Biochemist: The target is EthD, a possible ethyl tert-butyl ether degradation protein from Actinomycetes: MFRISVCYGQPTDPEAFDDYYGQTHVPLTLKIPGLTGFTTGKPRSLKPGQDAPYYMVATLSFDSAEALKAALKSPEMASAGADVANFATGGVTLYSTEEINRG

The starting binder is a nanobody: QVQLVESGGGLVQAEGSLRLSCLVSGDIGEFAILGWYRQAPGKQREFVARIVAFDYTDYADSVRGRFTISKDNSKKTLYLQMGSLQPEDTAVYYCRLKNNRVYWGQGTQVTVSS

Where do they meet?

Structural biologist: At a site combining target helix residues, including L72, K73, M77 and G81, with strand residues such as I4, V92 and L94. Numbering runs sequentially along each chain, not by an antibody scheme. The structures and every shift in binding are computed predictions, unconfirmed by measurement.

Biochemist: What does F31N in the nanobody's CDR1 do?

Structural biologist: Predicted affinity decreases sharply. F31 nestles among the target's I4, L72, M77, G81 and L94, whereas the mutant cannot be placed reliably. A small polar amide probably suits this greasy patch poorly.

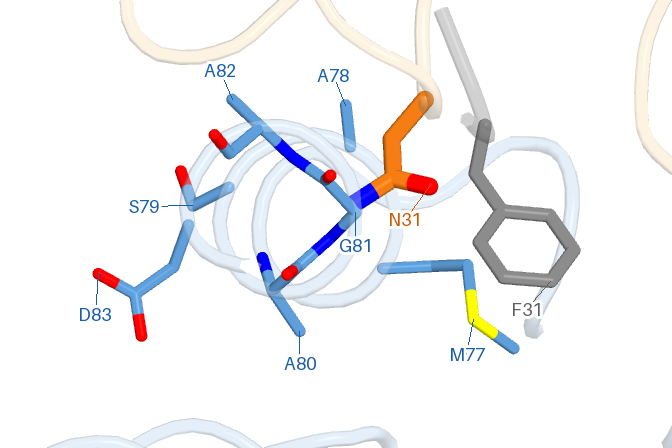
F31N overlaid on the earlier pose near target residues M77 to D83, with the old side chain gray, the new orange and the target blue. Here and below, any dashes link polar atoms that lie close in one sampled model; the description keeps to bonds found in a majority of the models.

Biochemist: And Y56L in CDR2 with K98R in CDR3?

Structural biologist: The pair ranks better and becomes the baseline. Y56 lies against target L68, K69 and L72, while leucine only grazes L72. Either residue at 98 meets target P75. These contacts don't explain the gain, and neither change can be credited alone.

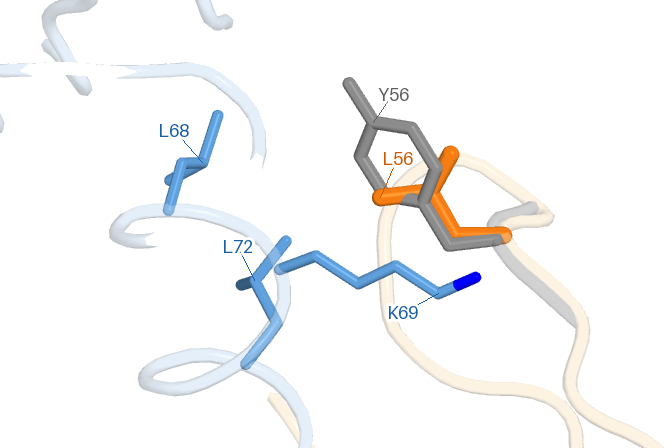
Y56L beside target L68, K69 and L72.

Biochemist: What about I33F in CDR1 with F54I in CDR2?

Structural biologist: Computed binding goes far down. In the baseline, I33 touches target K73 and A78, and F54 reaches I4, L72, Y95 and S96. The mutant has no dependable placement. Crowding at 33 or lost aromatic packing at 54 could be responsible.

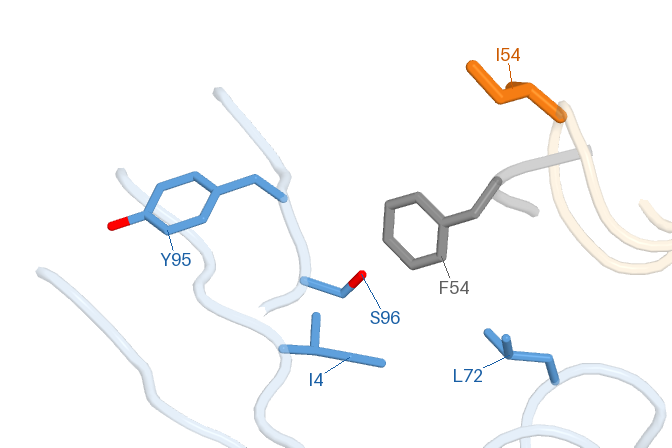
F54I overlaid on the earlier pose, with target I4, L72, Y95 and S96.

Biochemist: How does F31I fare?

Structural biologist: It is predicted to be severely damaging. The ring that meets target I4, L72, M77 and L94 is gone, and no convincing complex emerges. Hydrophobicity alone seems insufficient here.

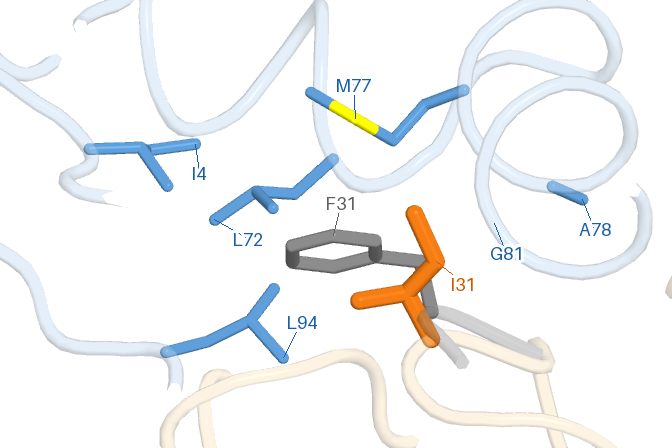
F31I among target I4, L72, M77 and L94.

Biochemist: And L56N?

Structural biologist: It ranks worse, so leucine stays. Both side chains merely brush target L72, leaving the cause unclear, though a nonpolar group may suit that neighbor better.

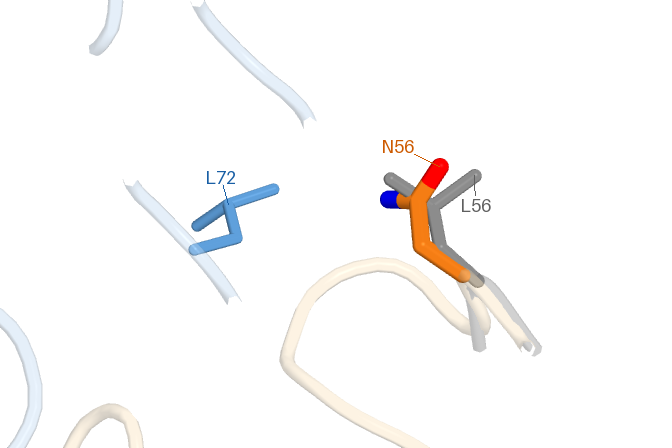
L56N beside target L72.

Biochemist: What happens with E30L in CDR1 plus N100R in CDR3?

Structural biologist: Together they are predicted to be neutral, and neither is kept. L30 retains glutamate's contacts with target G81, V84, V92 and L94 but loses the backbone hydrogen bond to G81, while binder F54 gains target L94. R100 trades asparagine's packing against target S79 and A82 for glancing contacts over a wider area. Opposing effects could be hidden here.

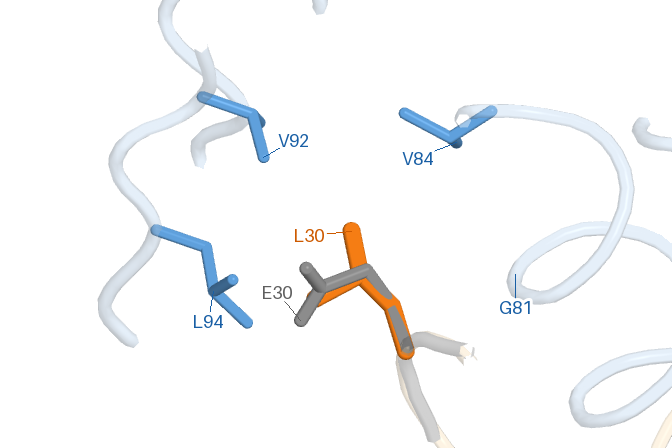
E30L with target G81, V84, V92 and L94.

Biochemist: And V52E in CDR2?

Structural biologist: Predicted affinity decreases greatly. V52 rests on target L72 and K73, and the mutant finds no reliable orientation. Despite the nearby lysine, burying a carboxylate there is probably costly.

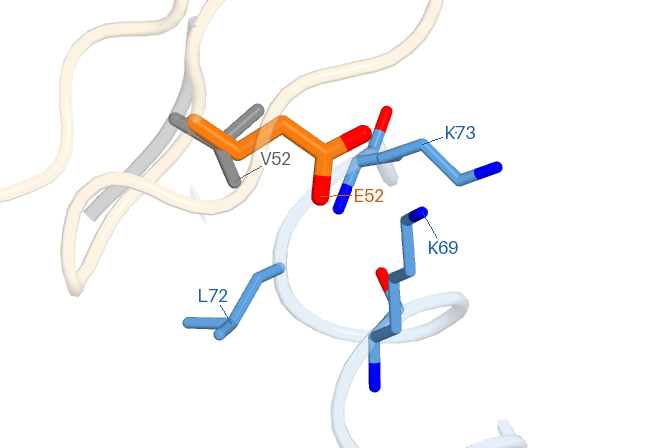
V52E overlaid on the earlier pose, with target K69, L72 and K73.

Biochemist: What of G29I and F31L, both in CDR1?

Structural biologist: That mutant ranks far worse. I29 presses on target A82, which glycine only skims. L31 keeps target M77 and L94 and adds G81, but loses I4 and L72. Binder E30 also loses target V92 and G81, hydrogen bond included. Either change might unsettle the loop.

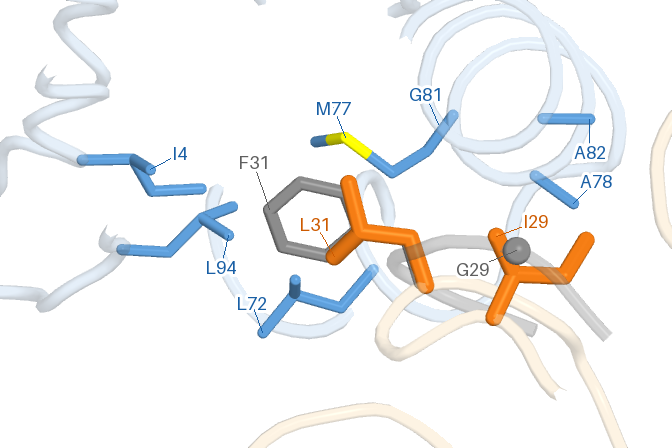
F31L and G29I with target I4, L72, M77, G81, A82 and L94.

Biochemist: How about F54H?

Structural biologist: Computed binding goes down. Phenylalanine's contacts with target I4, L72, Y95 and S96 give way to nothing persistent. Binder L56 settles against target L72 and K73, but binder F31 loses I4. The smaller, more polar ring apparently covers the strands poorly.

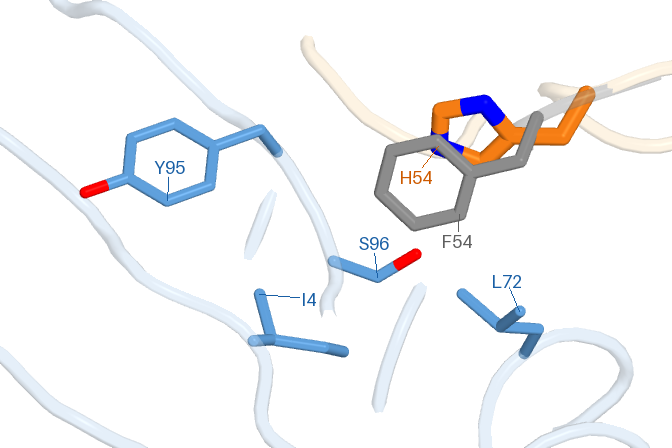
F54H with target I4, L72, Y95 and S96.

Biochemist: And E30I?

Structural biologist: Predicted affinity increases, making this the baseline. Isoleucine keeps target G81, V84, V92 and L94, though the backbone hydrogen bond goes. Binder F31 gains target G81 and F54 gains L94, while N100 loses S79. A branched hydrocarbon plausibly suits these valines and leucine better than a charge does.

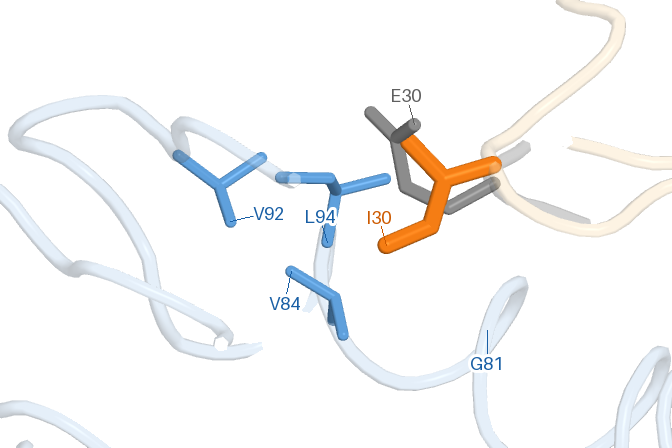
E30I with target G81, V84, V92 and L94.

Biochemist: What does N100Y do?

Structural biologist: It is predicted to be tolerated, without gain, so N100 stays. Asparagine touches target A82. Tyrosine also lies against S79 and D83 and hydrogen bonds to D83 and N86. Those bonds may only repay the cost of displacing water.

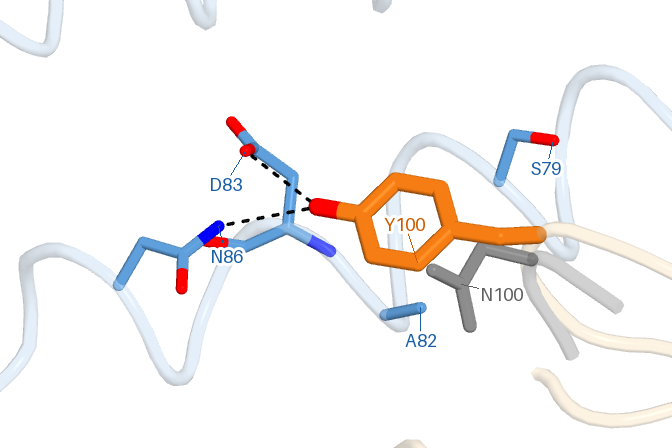
N100Y with target S79, A82, D83 and N86.

Biochemist: And F31Y?

Structural biologist: This change is predicted to be strongly deleterious. Both rings contact target L72, M77, G81 and L94, so the contacts offer no explanation. Perhaps the hydroxyl is buried without a partner.

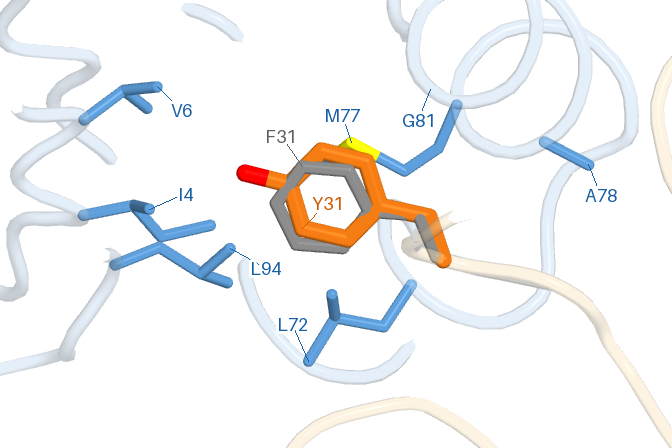
F31Y among target L72, M77, G81 and L94.

Biochemist: How does I30S compare?

Structural biologist: It ranks worse. Serine keeps target G81 but loses V84, V92 and L94, probably being too short and polar. Binder L56 gains target K69, but F31, R50 and F54 lose target G81, K73 and L94, respectively.

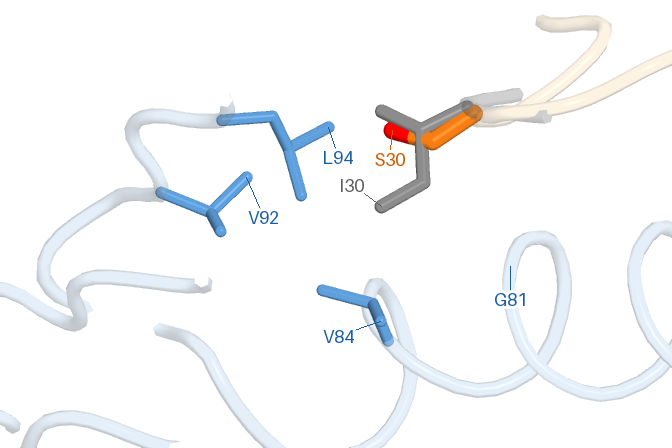
I30S with target G81, V84, V92 and L94.

Biochemist: What about F31W?

Structural biologist: Computed binding goes down. Tryptophan keeps target M77, G81 and L94 but exchanges L72 for V6. Binder F54 loses target L94, while L56 gains K69. The larger ring seems to fit differently and disturb neighboring packing.

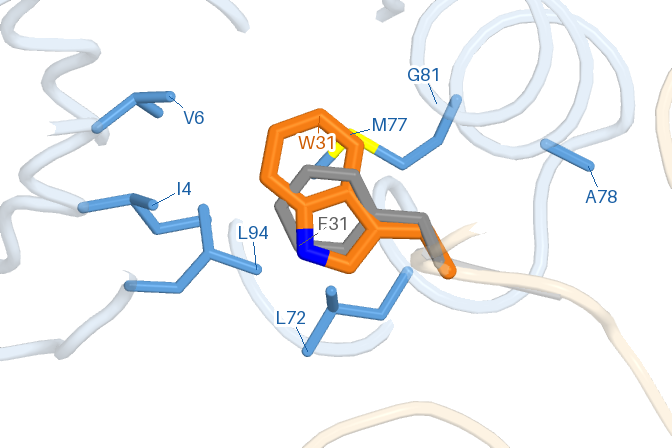
F31W among target V6, L72, M77, G81 and L94.

Biochemist: And F54D with N99L in CDR3?

Structural biologist: Predicted affinity decreases steeply. In the baseline, F54 spans target I4, L72, L94, Y95 and S96, while N99 just skims A78, S79 and A82. The mutant's placement is uncertain. Charge at 54 is the likelier culprit, although the changes aren't separated.

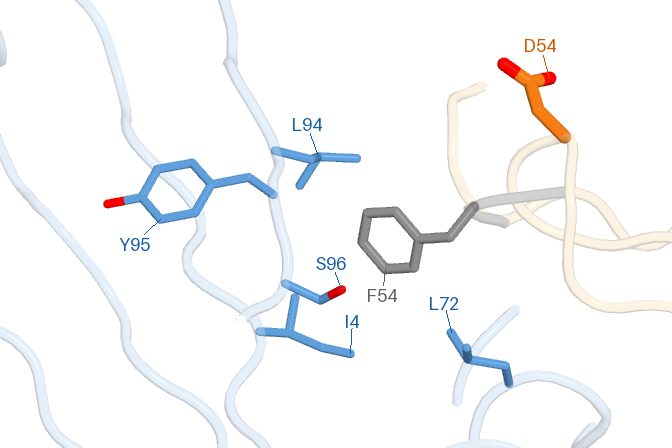
F54D overlaid on the earlier pose, with target I4, L72, L94, Y95 and S96.

Biochemist: What if I30E and R98K restore those starting residues?

Structural biologist: The mutant ranks far worse. E30 regains its backbone hydrogen bond to target G81 but loses V84. K98 keeps target P75 but lacks arginine's hydrogen bond to S79. Binder F31, R50 and F54 again lose target G81, K73 and L94. This fits the preference for I30 without isolating R98's contribution.

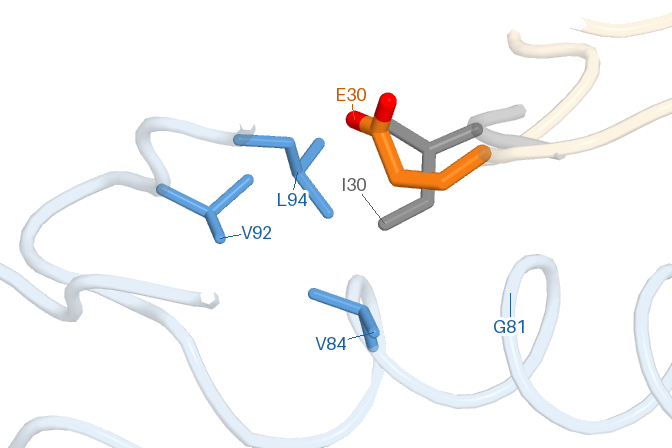
I30E with target G81, V84, V92 and L94.

Biochemist: How does D58F in CDR2 do?

Structural biologist: It is predicted to be neutral, and D58 stays. Phenylalanine replaces the salt bridge to target K73 with packing against K69 and K73. Binder T57 loses its backbone hydrogen bond to K69, and binder R50's positive charge now sits close to K73's. The new packing may offset those costs.

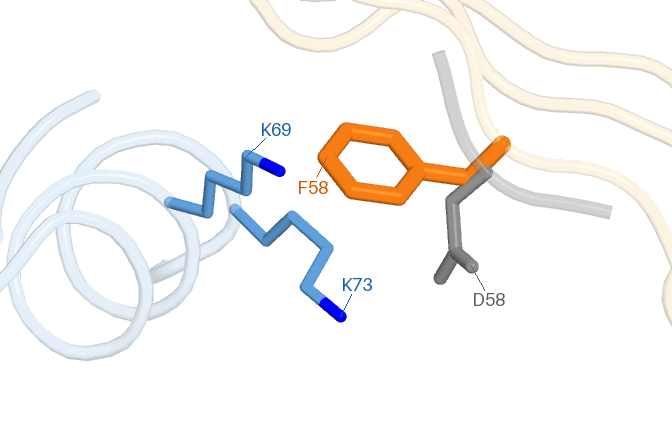
D58F with target K69 and K73.

Biochemist: And R50L in CDR2?

Structural biologist: It is predicted to be beneficial and joins the baseline. Leucine, like arginine, lies against target K73. Binder D58 loses its packing there but keeps the salt bridge. Removing a positive charge beside that lysine probably relieves repulsion.

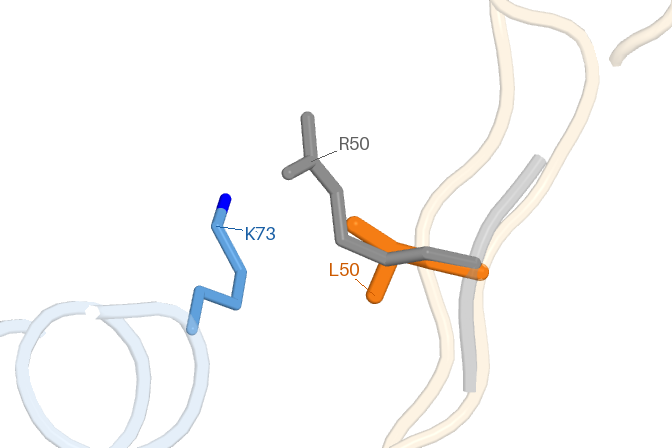
R50L beside target K73.

Biochemist: Which design is best overall?

Structural biologist: The one carrying E30I, R50L, Y56L and K98R. It ranks far better than the start, with a confidently predicted interface: QVQLVESGGGLVQAEGSLRLSCLVSGDIGIFAILGWYRQAPGKQREFVALIVAFDLTDYADSVRGRFTISKDNSKKTLYLQMGSLQPEDTAVYYCRLRNNRVYWGQGTQVTVSS

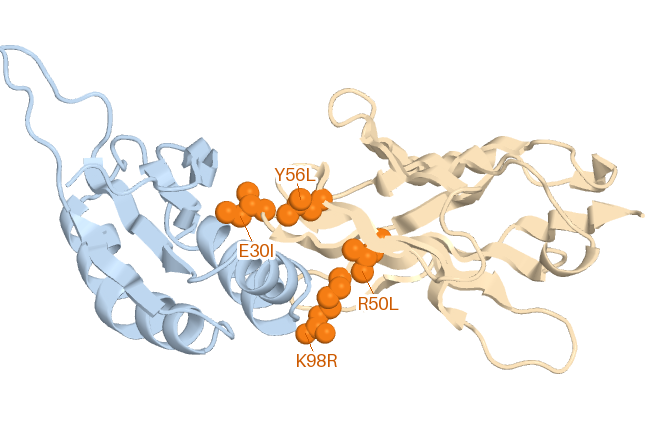
The final complex, with the target pale blue, the binder pale orange and side chains differing from the start as orange spheres.

Biochemist: So what does this target want from a binder?

Structural biologist: The predictions favor a hydrophobic core built on binder positions 30, 31, 52 and 54. That means isoleucine at 30 against target V84, V92 and L94, phenylalanines at 31 and 54 around target I4, L72 and L94, and valine at 52 against L72 and K73. They also favor leucine at binder 50 beside target K73, and leucine over asparagine at 56. R98 is supported only in combination. Binder positions 58 and 100 accept aromatic residues without predicted gain. The things to avoid are replacing F31, even with another aromatic, putting a charge at 52, and placing polar side chains at 30 or 54.